Q: What is the target, and what does its site look like?

A: It is a ribosomal subunit interface protein, or possibly one domain of it, from unclassified Candidatus Peregrinibacteria. The site is mostly helical, mixing charged side chains with hydrophobic and aromatic ones. All structures and effects described here come from computer prediction, not measurement.

Q: The target sequence is: MLVHTHVTNLTAPEKEQFESYLEKKLDRIRVFIEAHYPDKDTVKMDVHIQKHNKHTAFEFEYVLHLPRVHQPLVTSETKHTITEPMDSATEKMEGRLRRHFKKLTRE

The starting nanobody, numbered sequentially along its chain, is: QVQLQESGGGLVQPGGSLRLSCAASGSISIFDEMGWYRQDPGKGRELVALINDGGNAAYAGSVKGRFTISRDNAKNTVYLEMSSLKPEDTAVYYCNAAEVTEFGGEEKFWGQGTQVTVSS

A model of the two together, with the target as the first chain:
């Protein structure tokens, strides 16, 4: 899995927390894709995190490009901590992937 | 109504091996996914391994090459063969099963856990 990370408006401590936590979440998504996706071609993930200073909110987004899939799978969450939107967006992505792979096995 | 029951945990020395089993009852359908997670006290559950309904498996980086997941769809049972065990593998191991519902959501089921302790 190739990963590109886009960080906007995080302090250095916030960026370190984000990157450390992201590694765990990406490993979880990689395992999920490998278990369900029979095609071993390279998967691409764009990850976006942006801090909104007004009311201190963190917007997190996955953009996942599967081989031979035209539209990327996108999940995003906005919460008041760094890790909460990452947890929520990861859960949403797992659900999207599980549904996507079920459709493939029906064909 | 679906119940998952783990077994096979115990105390083992470093470098040892264990085989965990998890049987599902209360459902005759094949789950889209079964897997193993583990948890240290005071921490969240860590994904260990997953296997889909066709037998395709994947592993967390920390256990790849040492652990093998397999399933028997006829018995609704998933196994985890653990070898070259390290003290860092000490945890409660939880069985998980997941199924995509007809409305596009998902259902997840958890076992109660089995303790694995790796200590000299």
């Amino acid at each position: 899995m190739l990963v590109h990370t886009h960080v906007t408006n995080l302090t250095a401590p916030e960026k370190e927390q984000f990157e450390s936590y992201l590694e765990k979440k990406l490993d979880r998504i990689r395992v999920f894709i490998e278990a369900h996706y029979p095609d071993k071609d390279t998967v691409k993930m764009d990850v976006h995190i942006q801090k909104h200073n007004k009311h201190t909110a963190f917007e997190f987004e996955y953009v996942l490009h599967l081989p031979r899939v035209h539209q990327p799978l996108v999940t995003s969450e906005t919460k008041h901590t760094i890790t909460e939107p990452m947890d929520s967006a990861t859960e949403k992505m797992e659900g999207r992937l599980r549904r996507h792979f079920k459709k493939l096995t029906r064909e | 109504q679906v119940q998952l029951q783990e077994s096979g945990g115990g105390l083992v020395q470093p470098g040892g091996s264990l085989r965990l089993s998890c049987a599902a009852s209360g459902s005759i359908s094949i789950f889209d996914e079964m897997g193993w997670y583990r948890q240290d006290p005071g921490k969240g559950r860590e994904l260990v391994a997953l296997i889909n309904d066709g037998g395709n498996a994947a592993y967390a980086g920390s256990v790849k090459g040492r652990f093998t997941i397999s399933r028997d769809n006829a018995k609704n049972t998933v196994y985890l063969e653990m070898s070259s065990l390290k003290p860092e593998d000490t945890a409660v191991y939880y069985c998980n099963a997941a199924e995509v519902t007809e409305f596009g959501g998902e259902e997840k089921f958890w076992g109660q856990g089995t303790q694995v302790t790796v200590s000299s």

Each mutant is compared with the template, the best design so far. What about Y59L with V100A? In CDR2, the backbone of Tyr59 hydrogen-bonds to target Arg30. In CDR3, Val100 packs on target Arg98, Arg99 and Lys102.

A: Computed binding goes down sharply, with no reliable pose. Alanine may be too short to cover those long side chains, though either replacement could be responsible.

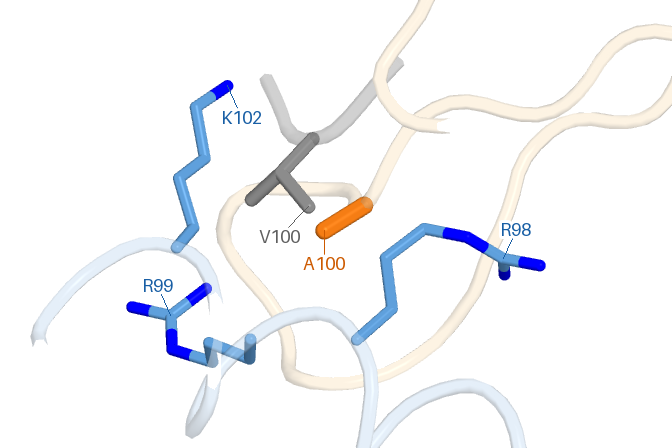
V100A near target Arg98, Arg99 and Lys102, with the old side chain gray, the new one orange and target residues blue. In every panel, a dashed line is a polar contact in that particular model; the text goes by what most predictions agree on, which may be fewer bonds.

Q: And D32Y with N56E? Asp32 in CDR1 forms a salt bridge with target Lys102, and Asn56 in CDR2 hydrogen-bonds to the backbone of target Glu34 and Ala35.

A: Computed binding goes far down, and the complex becomes uncertain. Tyrosine may be too bulky here, or the new glutamate may repel target Glu34.

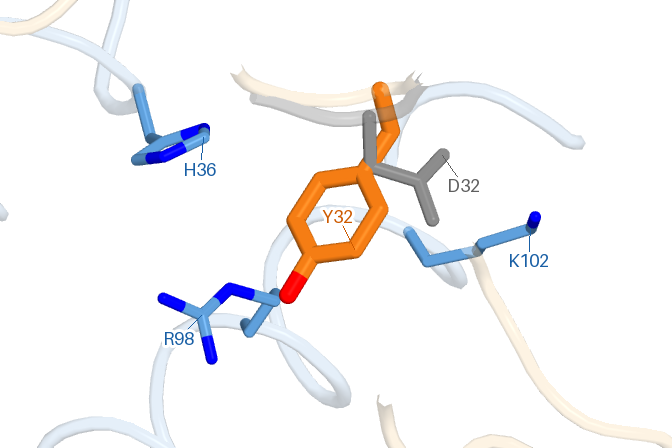
D32Y overlaid on the template's pose, with target His36, Arg98 and Lys102.

Q: Leu50 in CDR2 rests on target Val31 and Phe32. What does L50M do?

A: This replacement alone sends computed binding steeply down, leaving no dependable pose. Methionine is also hydrophobic, so leucine's branched shape probably matters.

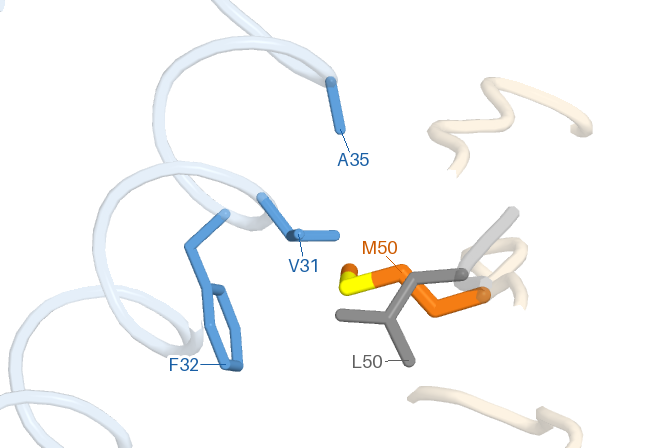
L50M beside target Val31, Phe32 and Ala35.

Q: What about N52S with G104L? Asn52 in CDR2 hydrogen-bonds to the backbone of target Ala35 and packs on target His36. The backbone of Gly104 in CDR3 bonds to target Arg99.

A: Computed binding goes up, and this mutant becomes the template. Ser52 keeps the hydrogen bond but loses the packing, Leu104 has no lasting contact, and binder Glu33 now leans on target Arg98. Serine may make the same bond with less crowding, but the two effects cannot be separated.

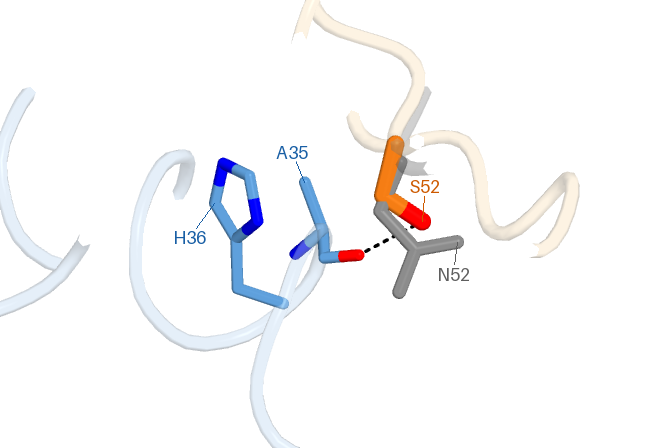
N52S with target Ala35 and His36.

Q: And E33D with D53I? Glu33 in CDR1 packs on target Phe32, His36 and Arg98, hydrogen-bonding to the histidine and forming a salt bridge with the arginine. Asp53 in CDR2 has no stable contact.

A: Up goes computed binding, and both carry forward. Asp33 keeps the hydrogen bond and salt bridge, though it packs only on the arginine, and Ile53 makes no stable contact. Binder Leu50 leaves target Val31, and binder Lys108 no longer sits near target Arg98. The shorter acid or the eased repulsion might help.

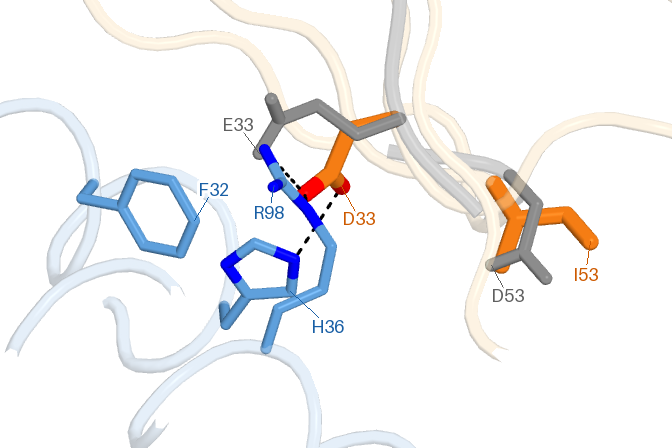
E33D and D53I, with target Phe32, His36 and Arg98.

Q: Leu50 now lies on target Phe32 and Ala35, and Ala98 in CDR3 on target Arg98. How does L50S with A98G fare?

A: Computed binding goes down heavily, with no convincing pose. Both replacements remove nonpolar surface, plausibly leaving gaps.

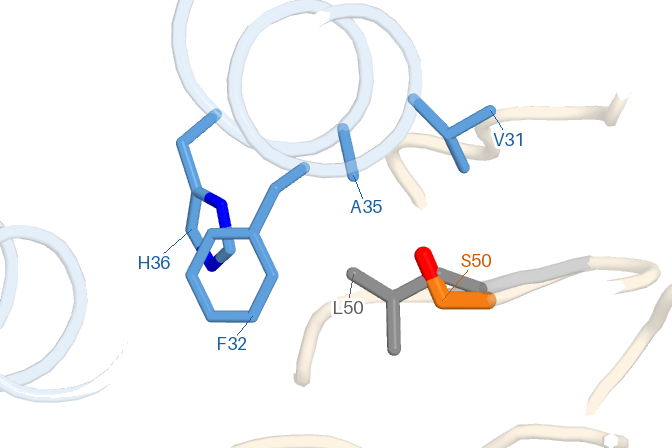
L50S on the template's pose, with target Val31, Phe32, Ala35 and His36.

Q: What about L50K, against the same target Phe32 and Ala35?

A: Computed binding again goes far down, and the nanobody finds no clear placement. Burying a charge on this hydrophobic patch is probably costly.

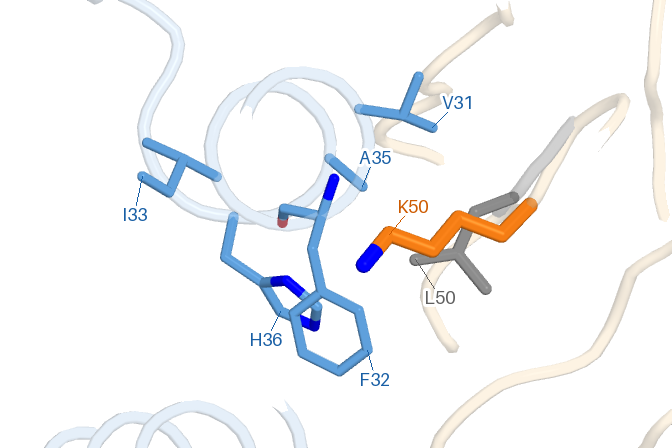
L50K on the template's pose, with target Val31, Phe32, Ile33, Ala35 and His36.

Q: Ala58 in CDR2 packs on target Val31, Glu34 and Ala35. What follows from A58G?

A: Computed binding goes up, giving a new template. Gly58 only grazes those residues, but binder Asp33 gains packing on target His36, and framework Lys64 forms a salt bridge with target Glu34. Removing the methyl group may let the nanobody settle better against the helix.

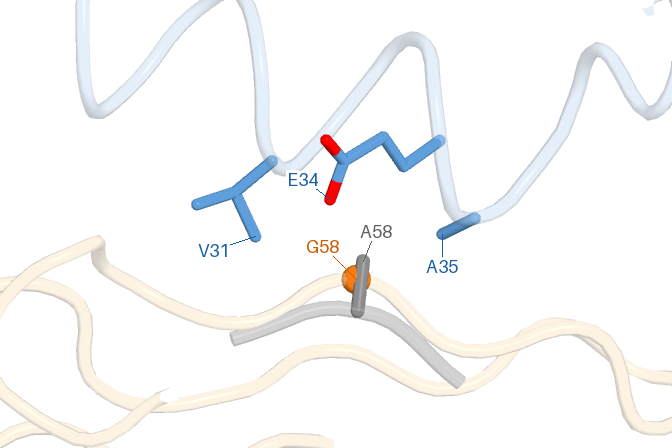
A58G facing target Val31, Glu34 and Ala35.

Q: And G58V with V100Y? Gly58 skims that helix, while Val100 packs on target Arg98, Arg99 and Lys102, with a backbone hydrogen bond to the lysine.

A: Computed binding goes down by a wide margin, without a trustworthy pose. Either larger side chain could push the surfaces apart.

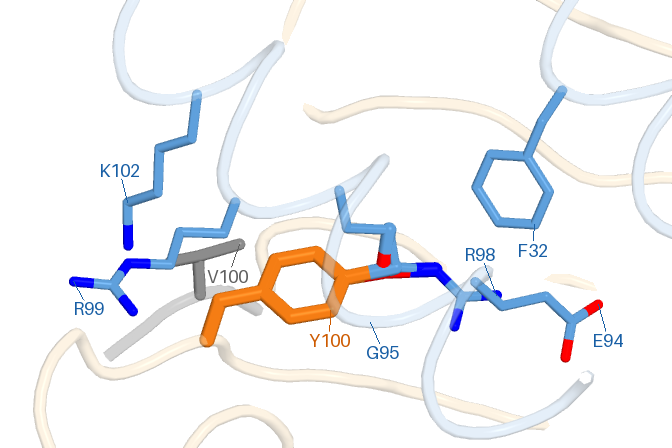
V100Y with target Phe32, Glu94, Gly95, Arg98, Arg99 and Lys102.

Q: What about N56F with G58D? Asn56 now packs on target Ala35, and Gly58 lies lightly against target Val31, Glu34 and Ala35.

A: Computed binding goes down sharply, and no firm pose emerges. Aspartate would bring bulk and a like charge beside target Glu34, though the phenylalanine may also contribute.

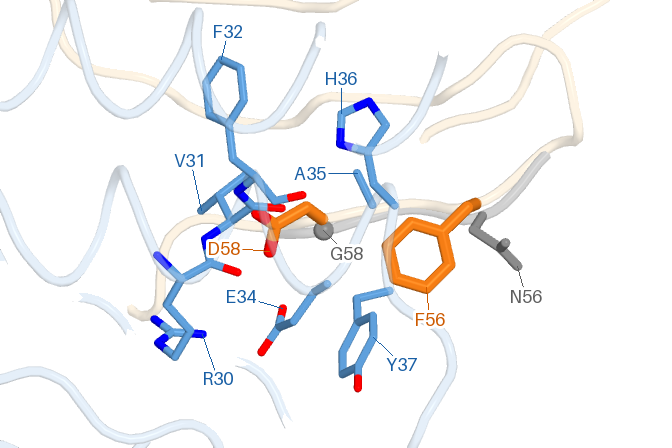
N56F and G58D on the template's pose, with target Arg30, Val31, Phe32, Glu34, Ala35, His36 and Tyr37.

Q: And N56A with A98V, where Asn56 touches target Ala35 and Ala98 touches target Arg98?

A: Computed binding holds about level, so the template stays. Both contacts persist, Ala56 also reaches target Pro38, and binder Ser52 meets target Phe101. Small nonpolar residues seem tolerated at both positions, unless opposing effects cancel.

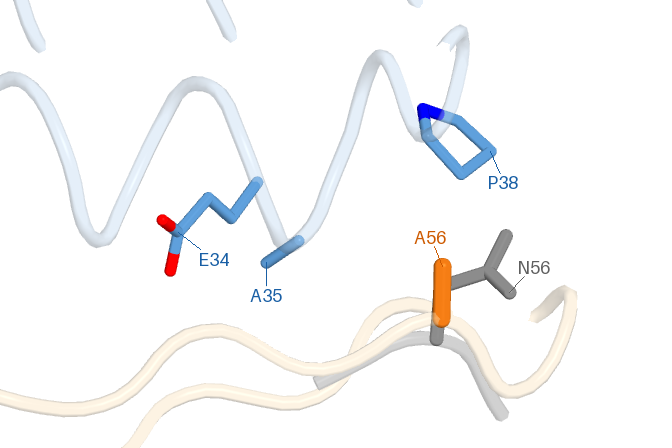
N56A near target Glu34, Ala35 and Pro38.

Q: Tyr59 now only brushes target Arg30, Val31 and Glu34. What does Y59F do?

A: Computed binding is essentially unchanged, and tyrosine is kept. Phe59 still brushes target Val31 and Glu34, suggesting that the hydroxyl adds little.

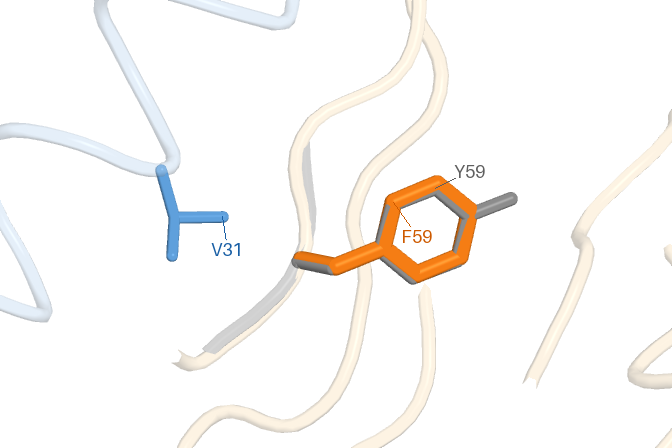
Y59F beside target Val31.

Q: What about D33T with G58A? Asp33 packs on target His36 and Arg98, with its hydrogen bond and salt bridge, while Gly58 grazes the helix.

A: Computed binding goes a long way down. Thr33 makes only a hydrogen bond to target Arg98. Ala58 packs on target Val31, Glu34 and Ala35 again, and binder Ser52 touches target His36. The lost salt bridge probably hurts, but this mutant also undoes the favorable A58G.

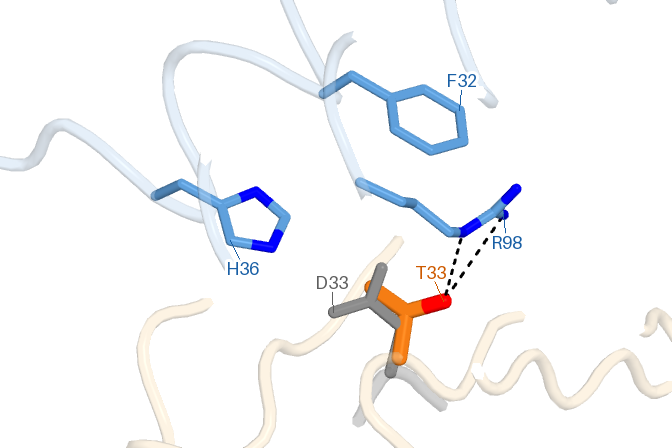
D33T with target Phe32, His36 and Arg98.

Q: And D33G with V100K? Asp33 links target His36 and Arg98, and Val100 lies on target Arg98, Arg99 and Lys102.

A: Down goes computed binding, steeply, with no credible pose. Removing an acid and adding a lysine both seem ill suited to this positive patch.

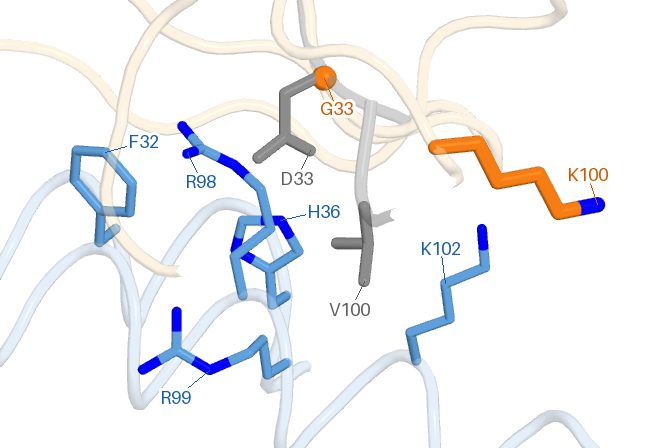
V100K and D33G on the template's pose, with target Phe32, His36, Arg98, Arg99 and Lys102.

Q: How about A57F with L104Q? Ala57 in CDR2 just reaches target Glu34 and Ala35, and Leu104 just reaches target Arg99.

A: Computed binding hardly moves, and neither is kept. Phe57 remains marginal and Gln104 makes no steady contact, although binder Ser52 gains packing on target His36. Both replacements appear to sit at the rim of the interface.

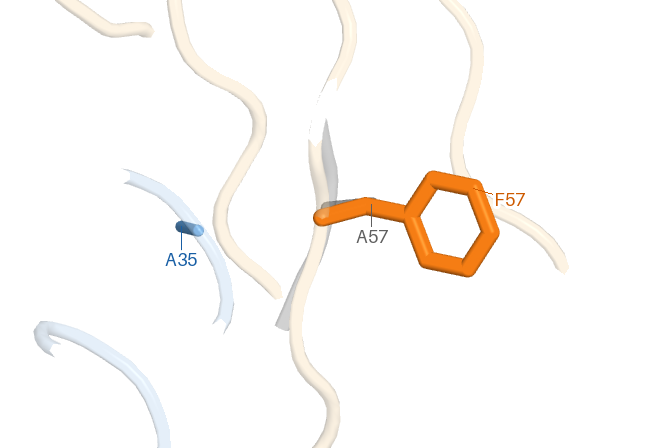
A57F near target Ala35.

Q: And D32Q with A98L? Asp32 packs and pairs with target Lys102, and Ala98 rests on target Arg98.

A: Computed binding goes down greatly. Gln32 only skims target Phe101. Leu98 still meets target Arg98, but binder Asp33 loses its salt bridge to that arginine and its packing on both it and target His36. Leucine may crowd the pair apart, though the glutamine could share the blame.

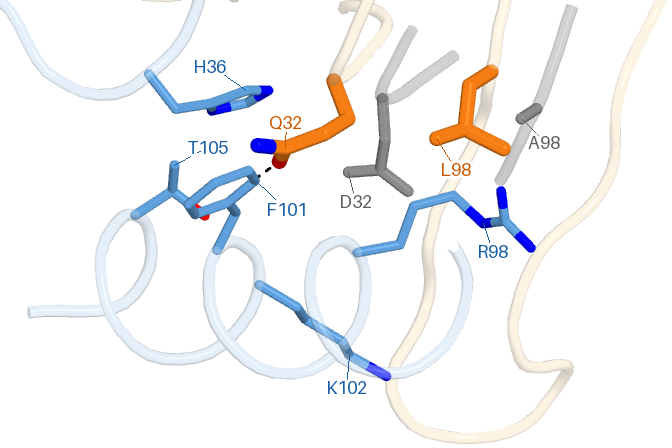
D32Q and A98L with target His36, Arg98, Phe101, Lys102 and Thr105.

Q: What about D32I with N56L? Asp32 has its salt bridge to target Lys102, and Asn56 sits on target Ala35.

A: Computed binding goes up, making this the template. Ile32 packs on target Phe101 and Lys102, and Leu56 on target Ala35, Tyr37 and Pro38. Binder Leu50 and Ser52 gain contact with target His36, and the serine also with target Phe101, while binder Val100 loses its backbone hydrogen bond. Broader hydrophobic contact seems to outweigh the lost polar bonds, though the credit cannot be divided.

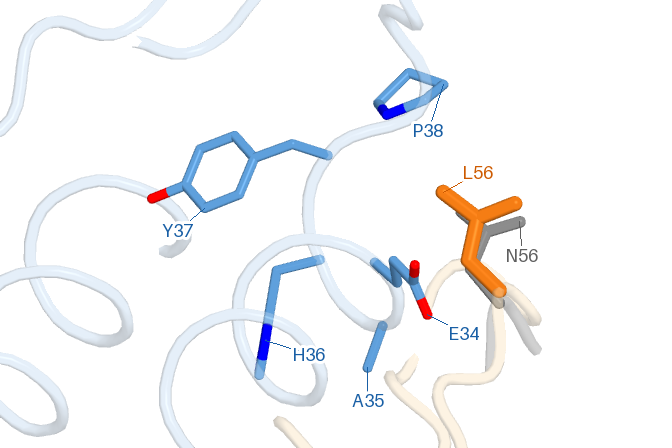
N56L with target Glu34, Ala35, His36, Tyr37 and Pro38.

Q: Ser52 hydrogen-bonds to the backbone of target Ala35 and packs on target His36 and Phe101. What does S52I do?

A: Computed binding goes down sharply. Ile52 packs on all three but cannot supply the side-chain hydrogen bond that serine and asparagine can. Binder Leu50 loses target His36, binder Leu56 loses target Tyr37, and binder Lys64 nears the like-charged target Lys40. Both the missing bond and the added bulk probably count.

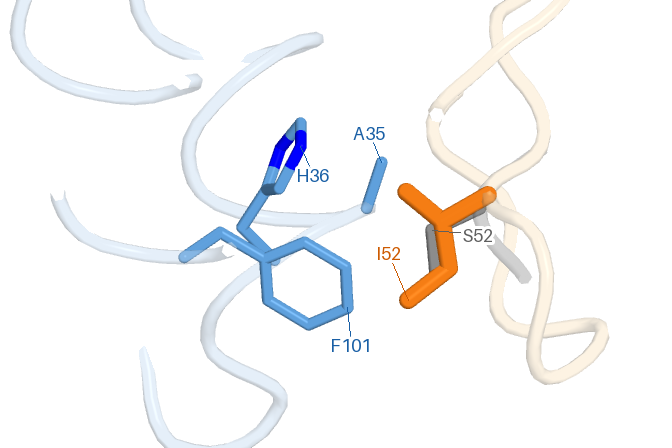
S52I with target Ala35, His36 and Phe101.

Q: And L50M with G58S? Leu50 covers target Phe32, Ala35 and His36, and Gly58 grazes target Val31, Glu34 and Ala35.

A: Computed binding goes far down, leaving the pose unresolved. L50M was already damaging alone in an earlier template, so serine's share is unknown.

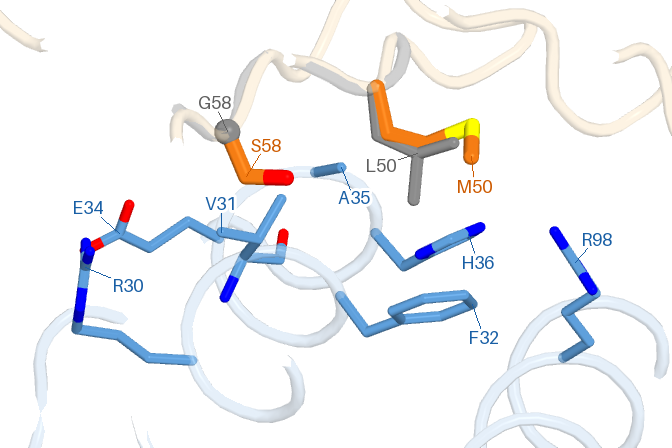
L50M and G58S on the template's pose, with target Arg30, Val31, Phe32, Glu34, Ala35, His36 and Arg98.

Q: Which design is best overall?

A: It is the template carrying D32I, E33D, N52S, D53I, N56L, A58G and G104L. Its computed binding is far above that of the start, and its interface is confidently predicted.

Its sequence is: QVQLQESGGGLVQPGGSLRLSCAASGSISIFIDMGWYRQDPGKGRELVALISIGGLAGYAGSVKGRFTISRDNAKNTVYLEMSSLKPEDTAVYYCNAAEVTEFLGEEKFWGQGTQVTVSS

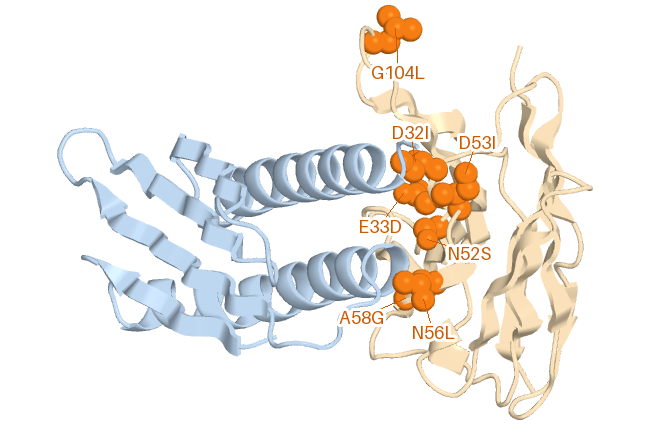
The final complex, with the target pale blue, the binder pale orange and side chains that differ from the start as orange spheres.

Q: What does this target want from a binder?

A: The predictions favor a fitted hydrophobic center. Binder Leu50 covers target Phe32, Ala35 and His36, with framework Leu47 alongside on target Arg28, Val31 and Phe32. Binder Ile32 and Ile53 meet target Phe101, and binder Leu56 reaches target Tyr37 and Pro38. They also favor a small hydrogen-bond donor at binder position 52 for the backbone of target Ala35, and glycine at binder position 58.

Around target Arg98, they favor acids, binder Asp33 and Glu106, together with compact nonpolar residues, binder Ala98 and Val100. Further salt bridges join binder Lys64, Glu102 and Lys108 to target Glu34, Arg106 and Glu91, respectively.

The clearest things to avoid are methionine or lysine at binder position 50 and isoleucine at 52, each of which lowers computed binding on its own. With less certainty, because the evidence comes from paired replacements, the predictions also disfavor losing the acid at binder position 33, enlarging 58, putting leucine at 98 or replacing Val100.